Swapping side chains on a nanobody against a ribosomal subunit interface protein

The target was the ribosomal subunit interface protein of Candidatus Curtissbacteria, possibly a single domain of it: MKVSITAIHLKEFPKAKEYAQSKIESLAKYHPHLEAVNVRLIGKKSHRGQEQDYYCELIIHIPKHRIEILDSERAINKAIDKAIERAKKTLVRYKEKGISKKHKAAIRAKTVRRI

The starting nanobody, numbered sequentially along its chain, was: QVQLQESGGGLVQAGGSLRLSCAAAGRTSRNHFMGWFRQAPGKEREFVGTMFLIRDTPYYADSVKGRFIISRDNAKNTVYLQMNSLKPEDTAVYYCAAGEVFFDSDGEPDYWGQGTQVTVSS

All structures and binding effects here are model predictions, not experimental findings.

1. The first variant combined E100K, F103S and G107D in the binder's CDR3. Glu100 had formed a salt bridge with target Arg86, Phe103 had rested against Ile62, His65, Ile67, Thr90 and Tyr94, and Gly107 had grazed Lys97. Predicted affinity was roughly maintained, and the starting design remained the incumbent. Ser103 hydrogen-bonded to Tyr94 and Asp107 paired with Lys97, but Lys100 faced Arg86's like charge and binder Asp104 lost its bonds to Arg66. Gains and losses may have cancelled.

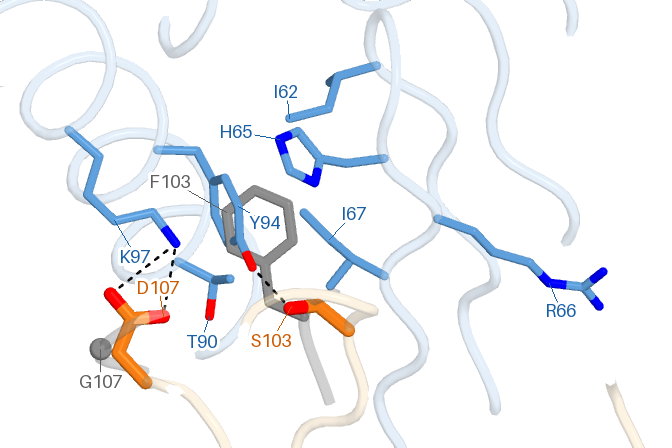
F103S and G107D near target Ile67, Tyr94 and Lys97, with old side chains gray, new ones orange and target residues blue. Only one of the repeated predictions is pictured each time, with dashes for its possible hydrogen bonds; the description keeps to bonds found in a majority of the models.

2. Next came F52Y, V101I and D104E. Binder Phe52, in CDR2, had touched target Glu68, Val101 had met Ile69 and Arg86, and Asp104 had hydrogen-bonded to His65 and Arg66. The predicted effect on binding was strongly detrimental. No reliable complex emerged. Each swap enlarged a side chain, so crowding was plausible, but none could be singled out.

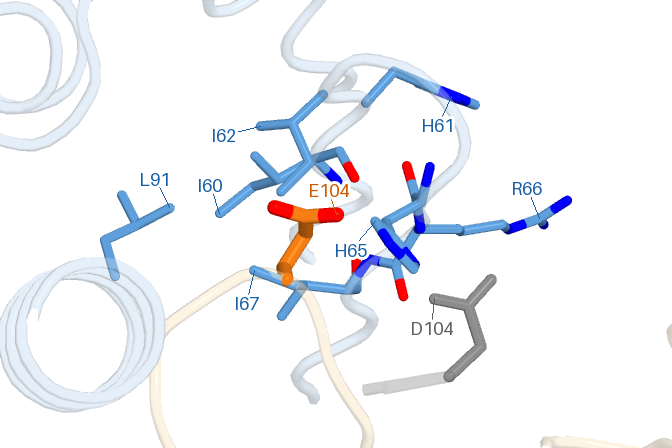
D104E laid onto the incumbent's pose, near target His65, Arg66 and Ile67.

3. F102D replaced a CDR3 residue that lay against target Glu68 and bonded to it backbone to backbone. Were the binder to take on this swap, the predicted result would be a large loss of binding. The variant could not be placed confidently. An acid beside Glu68 might have been repelled, or the ring itself might have been needed.

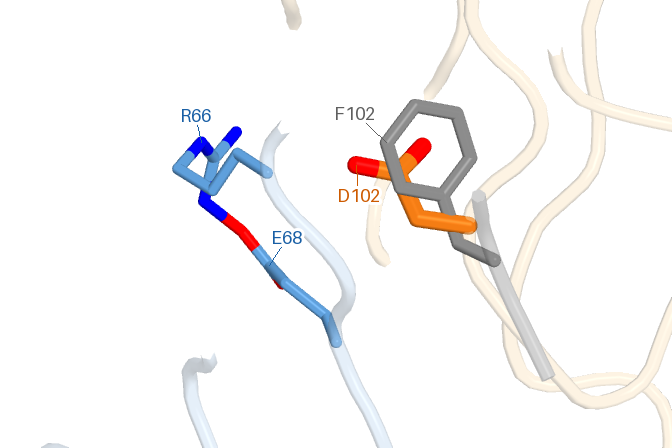
F102D beside target Arg66 and Glu68.

4. This variant carried H32F, I54F and Y59D. In CDR1, His32 had touched target Glu68, Ile69 and Leu70, while in CDR2, Ile54 had met Leu70 and Tyr59 had met Arg66. Predicted affinity fell sharply. With no dependable pose, added bulk near Leu70 and the loss of the tyrosine ring were both possible causes.

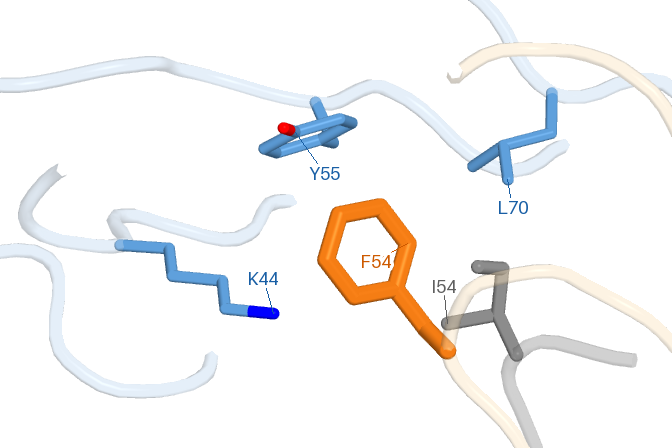
I54F near target Lys44, Tyr55 and Leu70.

5. F102A returned to the binder ring beside target Glu68. Its modelled effect on binding was severely unfavorable, again without a trustworthy complex. Because neutral alanine failed too, repulsion could not explain both results. Phenylalanine probably supplied packing or held CDR3 in shape for the backbone bond.

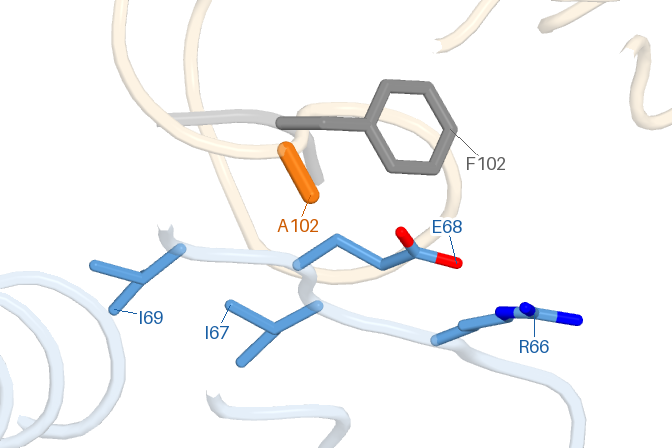
F102A laid onto the incumbent's pose, near target Arg66, Ile67, Glu68 and Ile69.

6. R30Y, F103L and S105R were made together. Binder Arg30 had sat near the positive target residues Lys82 and Arg86, Phe103 had covered the patch around Ile67 and Tyr94, and Ser105 had touched His65. Adopting them would be expected to cost a great deal of binding. No convincing pose was found, leaving the cause unresolved; any relief of repulsion at position 30 was evidently insufficient.

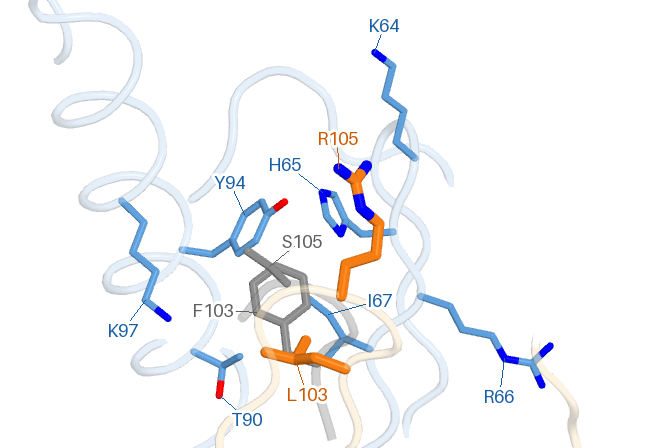
F103L and S105R near target His65, Ile67, Tyr94 and Lys97.

7. F52Y was then tested alone, adding a hydroxyl to the binder ring that touched target Glu68. Computed affinity decreased steeply, and the binding arrangement became uncertain. This swap could therefore have accounted for variant 2 by itself. The site probably lacked room for a longer aromatic side chain.

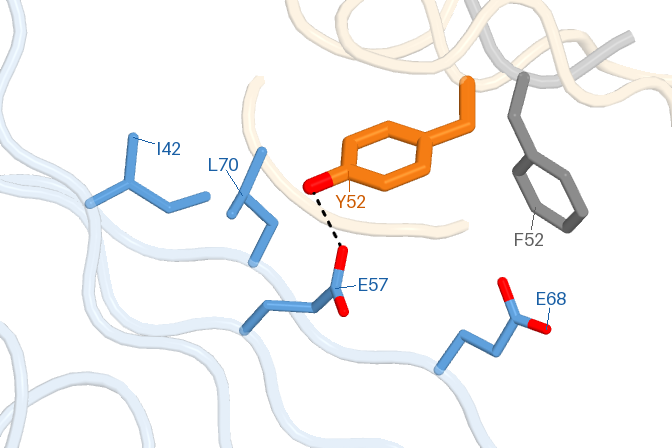
F52Y among target Ile42, Glu57, Glu68 and Leu70.

8. This variant joined F52N to F103S and G107D. Binder Phe52 had touched target Glu68, Phe103 the patch around Ile67 and Tyr94, and Gly107, faintly, Lys97. The predicted effect on binding was strongly favorable, and the variant became the incumbent. Asn52 hydrogen-bonded to Glu57, Ser103 bonded to Tyr94 while touching Ile67, and Asp107 bridged to Lys97. Binder Phe33 also reached Glu68 and Ile69. Comparison with variant 1 pointed toward Asn52, a compact donor suited to an acidic neighbor, although no variant isolated its contribution.

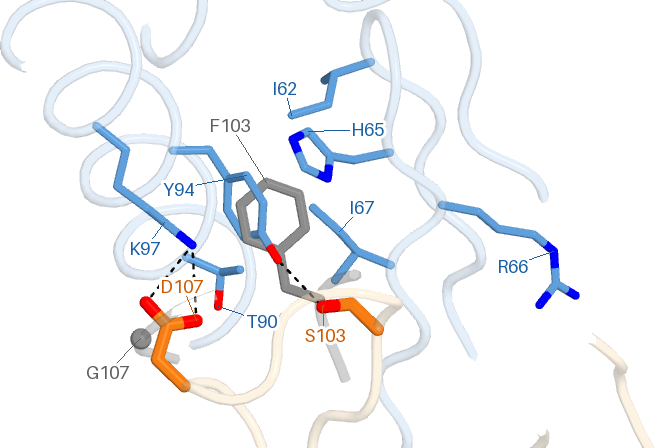
F103S and G107D beside target Ile67, Thr90, Tyr94 and Lys97.

9. T50N, R55H and V101I followed. Binder Thr50 had brushed target Glu68, Arg55 had bridged to Glu57 while lying against Arg40 and Ile42, and Val101 had touched Ile69 and Arg86. Were the binder to take these on, the result would be a predicted loss of binding. Asn50 hydrogen-bonded to Glu68, His55 bonded to Arg40 and Glu57, and Ile101 kept valine's partners. The new bonds may not have repaid the lost salt bridge, though the swaps were not separated.

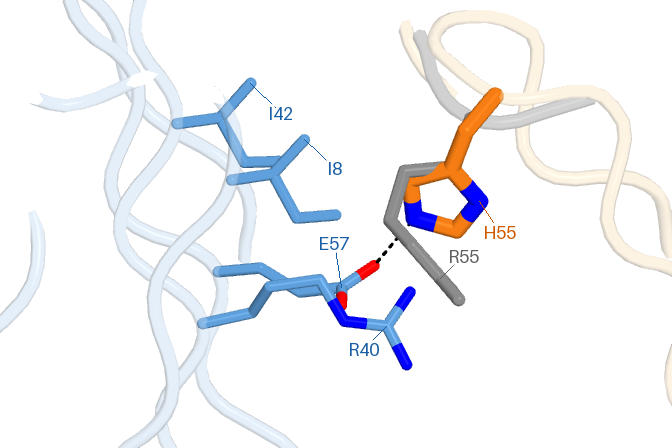
R55H near target Ile8, Arg40, Ile42 and Glu57.

10. E100K reversed a binder charge that had paired with target Arg86 but also sat near Asp71, its backbone bonded to Leu70. Predicted affinity increased, making this the incumbent. Lys100 kept the backbone bond and formed a salt bridge with Asp71, still lying against Arg86 despite their like charges. Satisfying Asp71 apparently mattered more. Variant 1 had shown no such bridge, so the benefit may have depended on the surrounding residues.

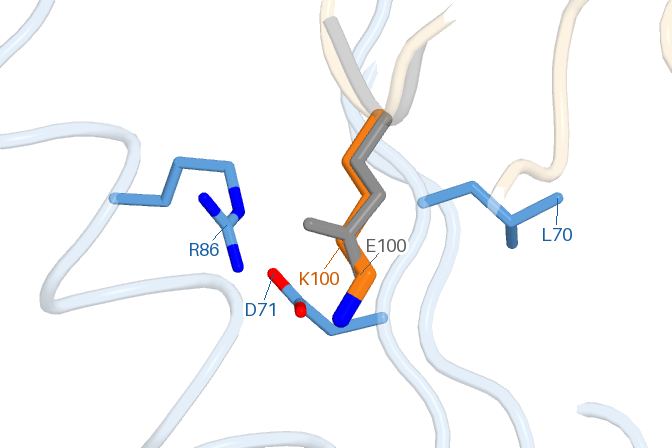
E100K beside target Leu70, Asp71 and Arg86.

11. D104K reversed another CDR3 charge, at a residue that touched and hydrogen-bonded to target His65. The computed effect on binding was detrimental. Lys104 found no stable partner. A long, positive side chain probably could not reproduce aspartate's close bond, particularly in a stretch of target containing Lys64 and Arg66.

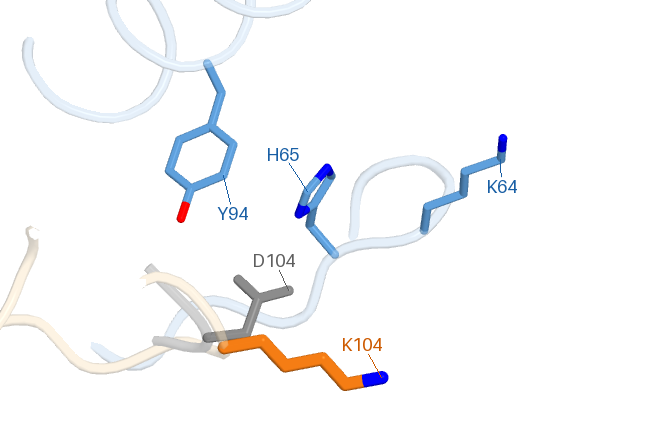
D104K near target Lys64, His65 and Tyr94.

12. H32T shrank a CDR1 residue that had touched target Leu70 and Asp71 and hydrogen-bonded to Ser72. Taking it on would improve predicted binding, so the variant became the incumbent. Thr32 bonded to the backbone of Leu70 while nestling against that residue, and binder Glu108 gained a bond to Thr90. Threonine's hydroxyl and methyl group seemed well matched to a strand offering both backbone and a greasy side chain.

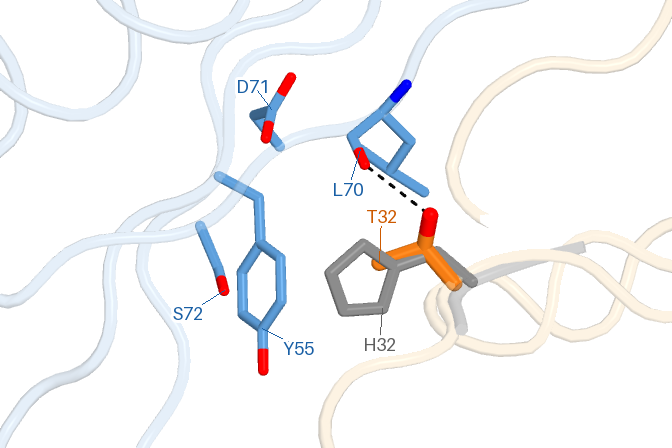
H32T near target Tyr55, Leu70, Asp71 and Ser72.

13. D104Y replaced the binder aspartate, which by now hydrogen-bonded to both target His65 and Tyr94. Modelled affinity decreased. Tyr104 touched His65 but made neither bond, and binder Glu108 lost its bond to Thr90. Together with the lysine result, this suggested that the position needed a short hydrogen-bond acceptor more than bulk.

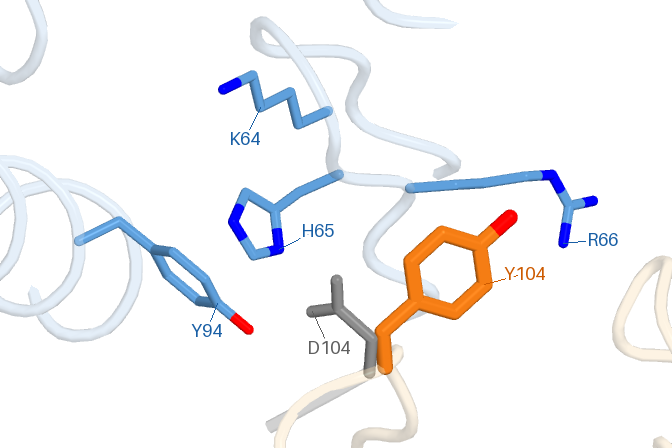
D104Y near target Lys64, His65, Arg66 and Tyr94.

14. S103D altered the binder serine that touched target Ile67 and hydrogen-bonded to Tyr94. Its predicted effect on binding was severely detrimental. Asp103 kept the same contacts, so these did not explain the drop. One possibility was the cost of stripping water from a charge beside a largely nonpolar patch.

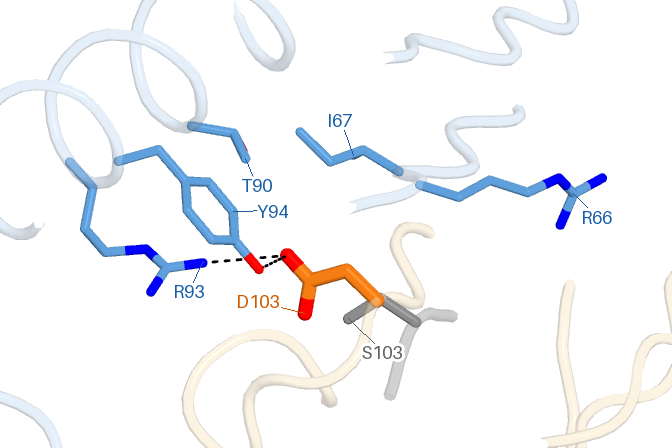
S103D near target Ile67, Thr90, Arg93 and Tyr94.

15. This variant combined R30K, K100R and S103F. Binder Arg30 had lacked a lasting partner, Lys100 had bridged to target Asp71, and Ser103 had bonded to Tyr94. With these swaps, the binder would be expected to lose much of its binding. No credible pose remained. Phe103 had been tolerated in the starting design, so it might have conflicted with later changes, but either of the other swaps could also have been responsible.

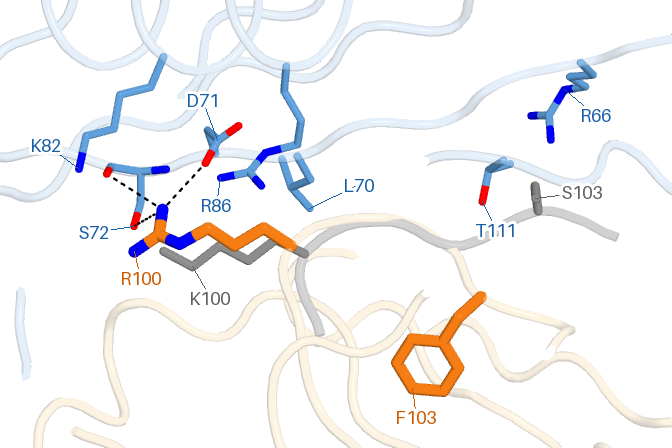
K100R and S103F near target Arg66, Leu70, Asp71, Lys82 and Arg86.

16. N52T replaced the binder asparagine that hydrogen-bonded to target Glu57. Predicted affinity dropped sharply. Thr52 touched Leu70 instead, while Thr32 lost its hold on Leu70 and Lys100 its bridge to Asp71. Being small and polar was apparently not enough: asparagine's reach to Glu57 may have kept the neighboring loops aligned.

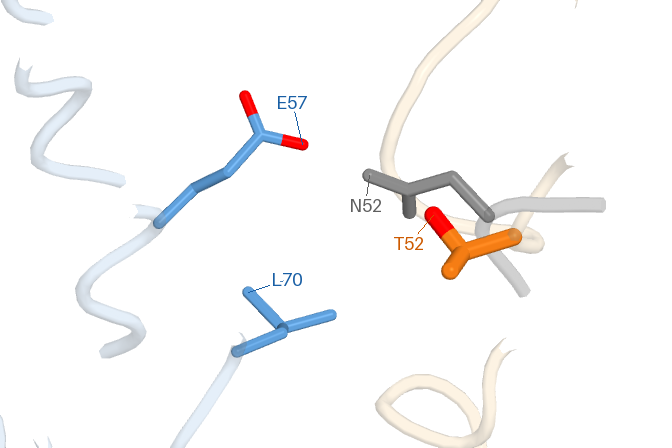
N52T beside target Glu57 and Leu70.

17. Y59Q, K100Y and E108Q came together. Binder Tyr59 had leaned on target Arg66, Lys100 had bridged to Asp71, and Glu108 had bonded to Thr90 and bridged to Arg93. The computed effect on binding was strongly unfavorable. The binder shifted, Gln59 and Gln108 only skimmed the target, and Tyr100 touched Asp71 and Arg86 without charge pairing. Losing the salt bridges probably contributed, although no single swap could be blamed.

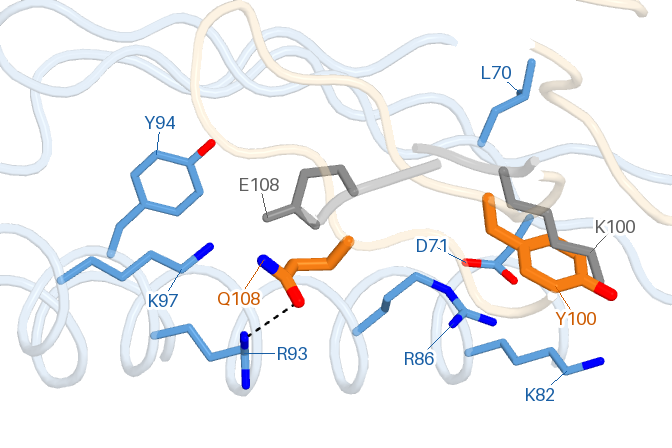
K100Y and E108Q near target Asp71, Arg86, Arg93 and Lys97.

The best design was variant 12, carrying H32T, F52N, E100K, F103S and G107D, with a confidently modelled interface and far better predicted binding than the start: QVQLQESGGGLVQAGGSLRLSCAAAGRTSRNTFMGWFRQAPGKEREFVGTMNLIRDTPYYADSVKGRFIISRDNAKNTVYLQMNSLKPEDTAVYYCAAGKVFSDSDDEPDYWGQGTQVTVSS

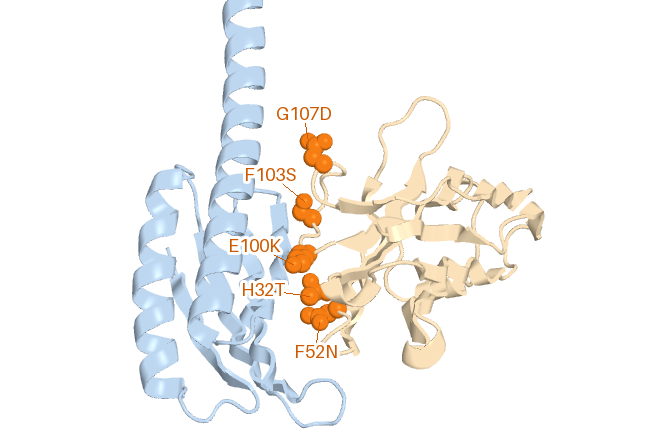
The final complex, with the target pale blue, the binder pale orange and side chains that differ from the start shown as orange spheres.

The predictions favored a binder that gripped the target strand from Ile67 to Asp71. Binder Phe102 and Lys100 bonded through their backbones to Glu68 and Leu70, the small hydroxyl-bearing Thr32 bonded to Leu70's backbone, and Phe33, Ile54 and Val101 supplied nonpolar packing. Around that core, the favored binder residues complemented their target neighbors: Asn52's amide and Arg55's positive charge at Glu57, lysine at 100 for Asp71, a small neutral hydroxyl at 103 for Tyr94, a short acid at 104 for His65 and Tyr94, and acids at 107 and 108 for Lys97 and Arg93. Support for residues never changed alone was less direct.

The predictions argued against giving up the ring at binder position 102, placing tyrosine or threonine at 52, introducing an acid at 103, or putting lysine or tyrosine at 104. They also suggested protecting the salt bridges, since variants that exchanged them for neutral contacts fared worse.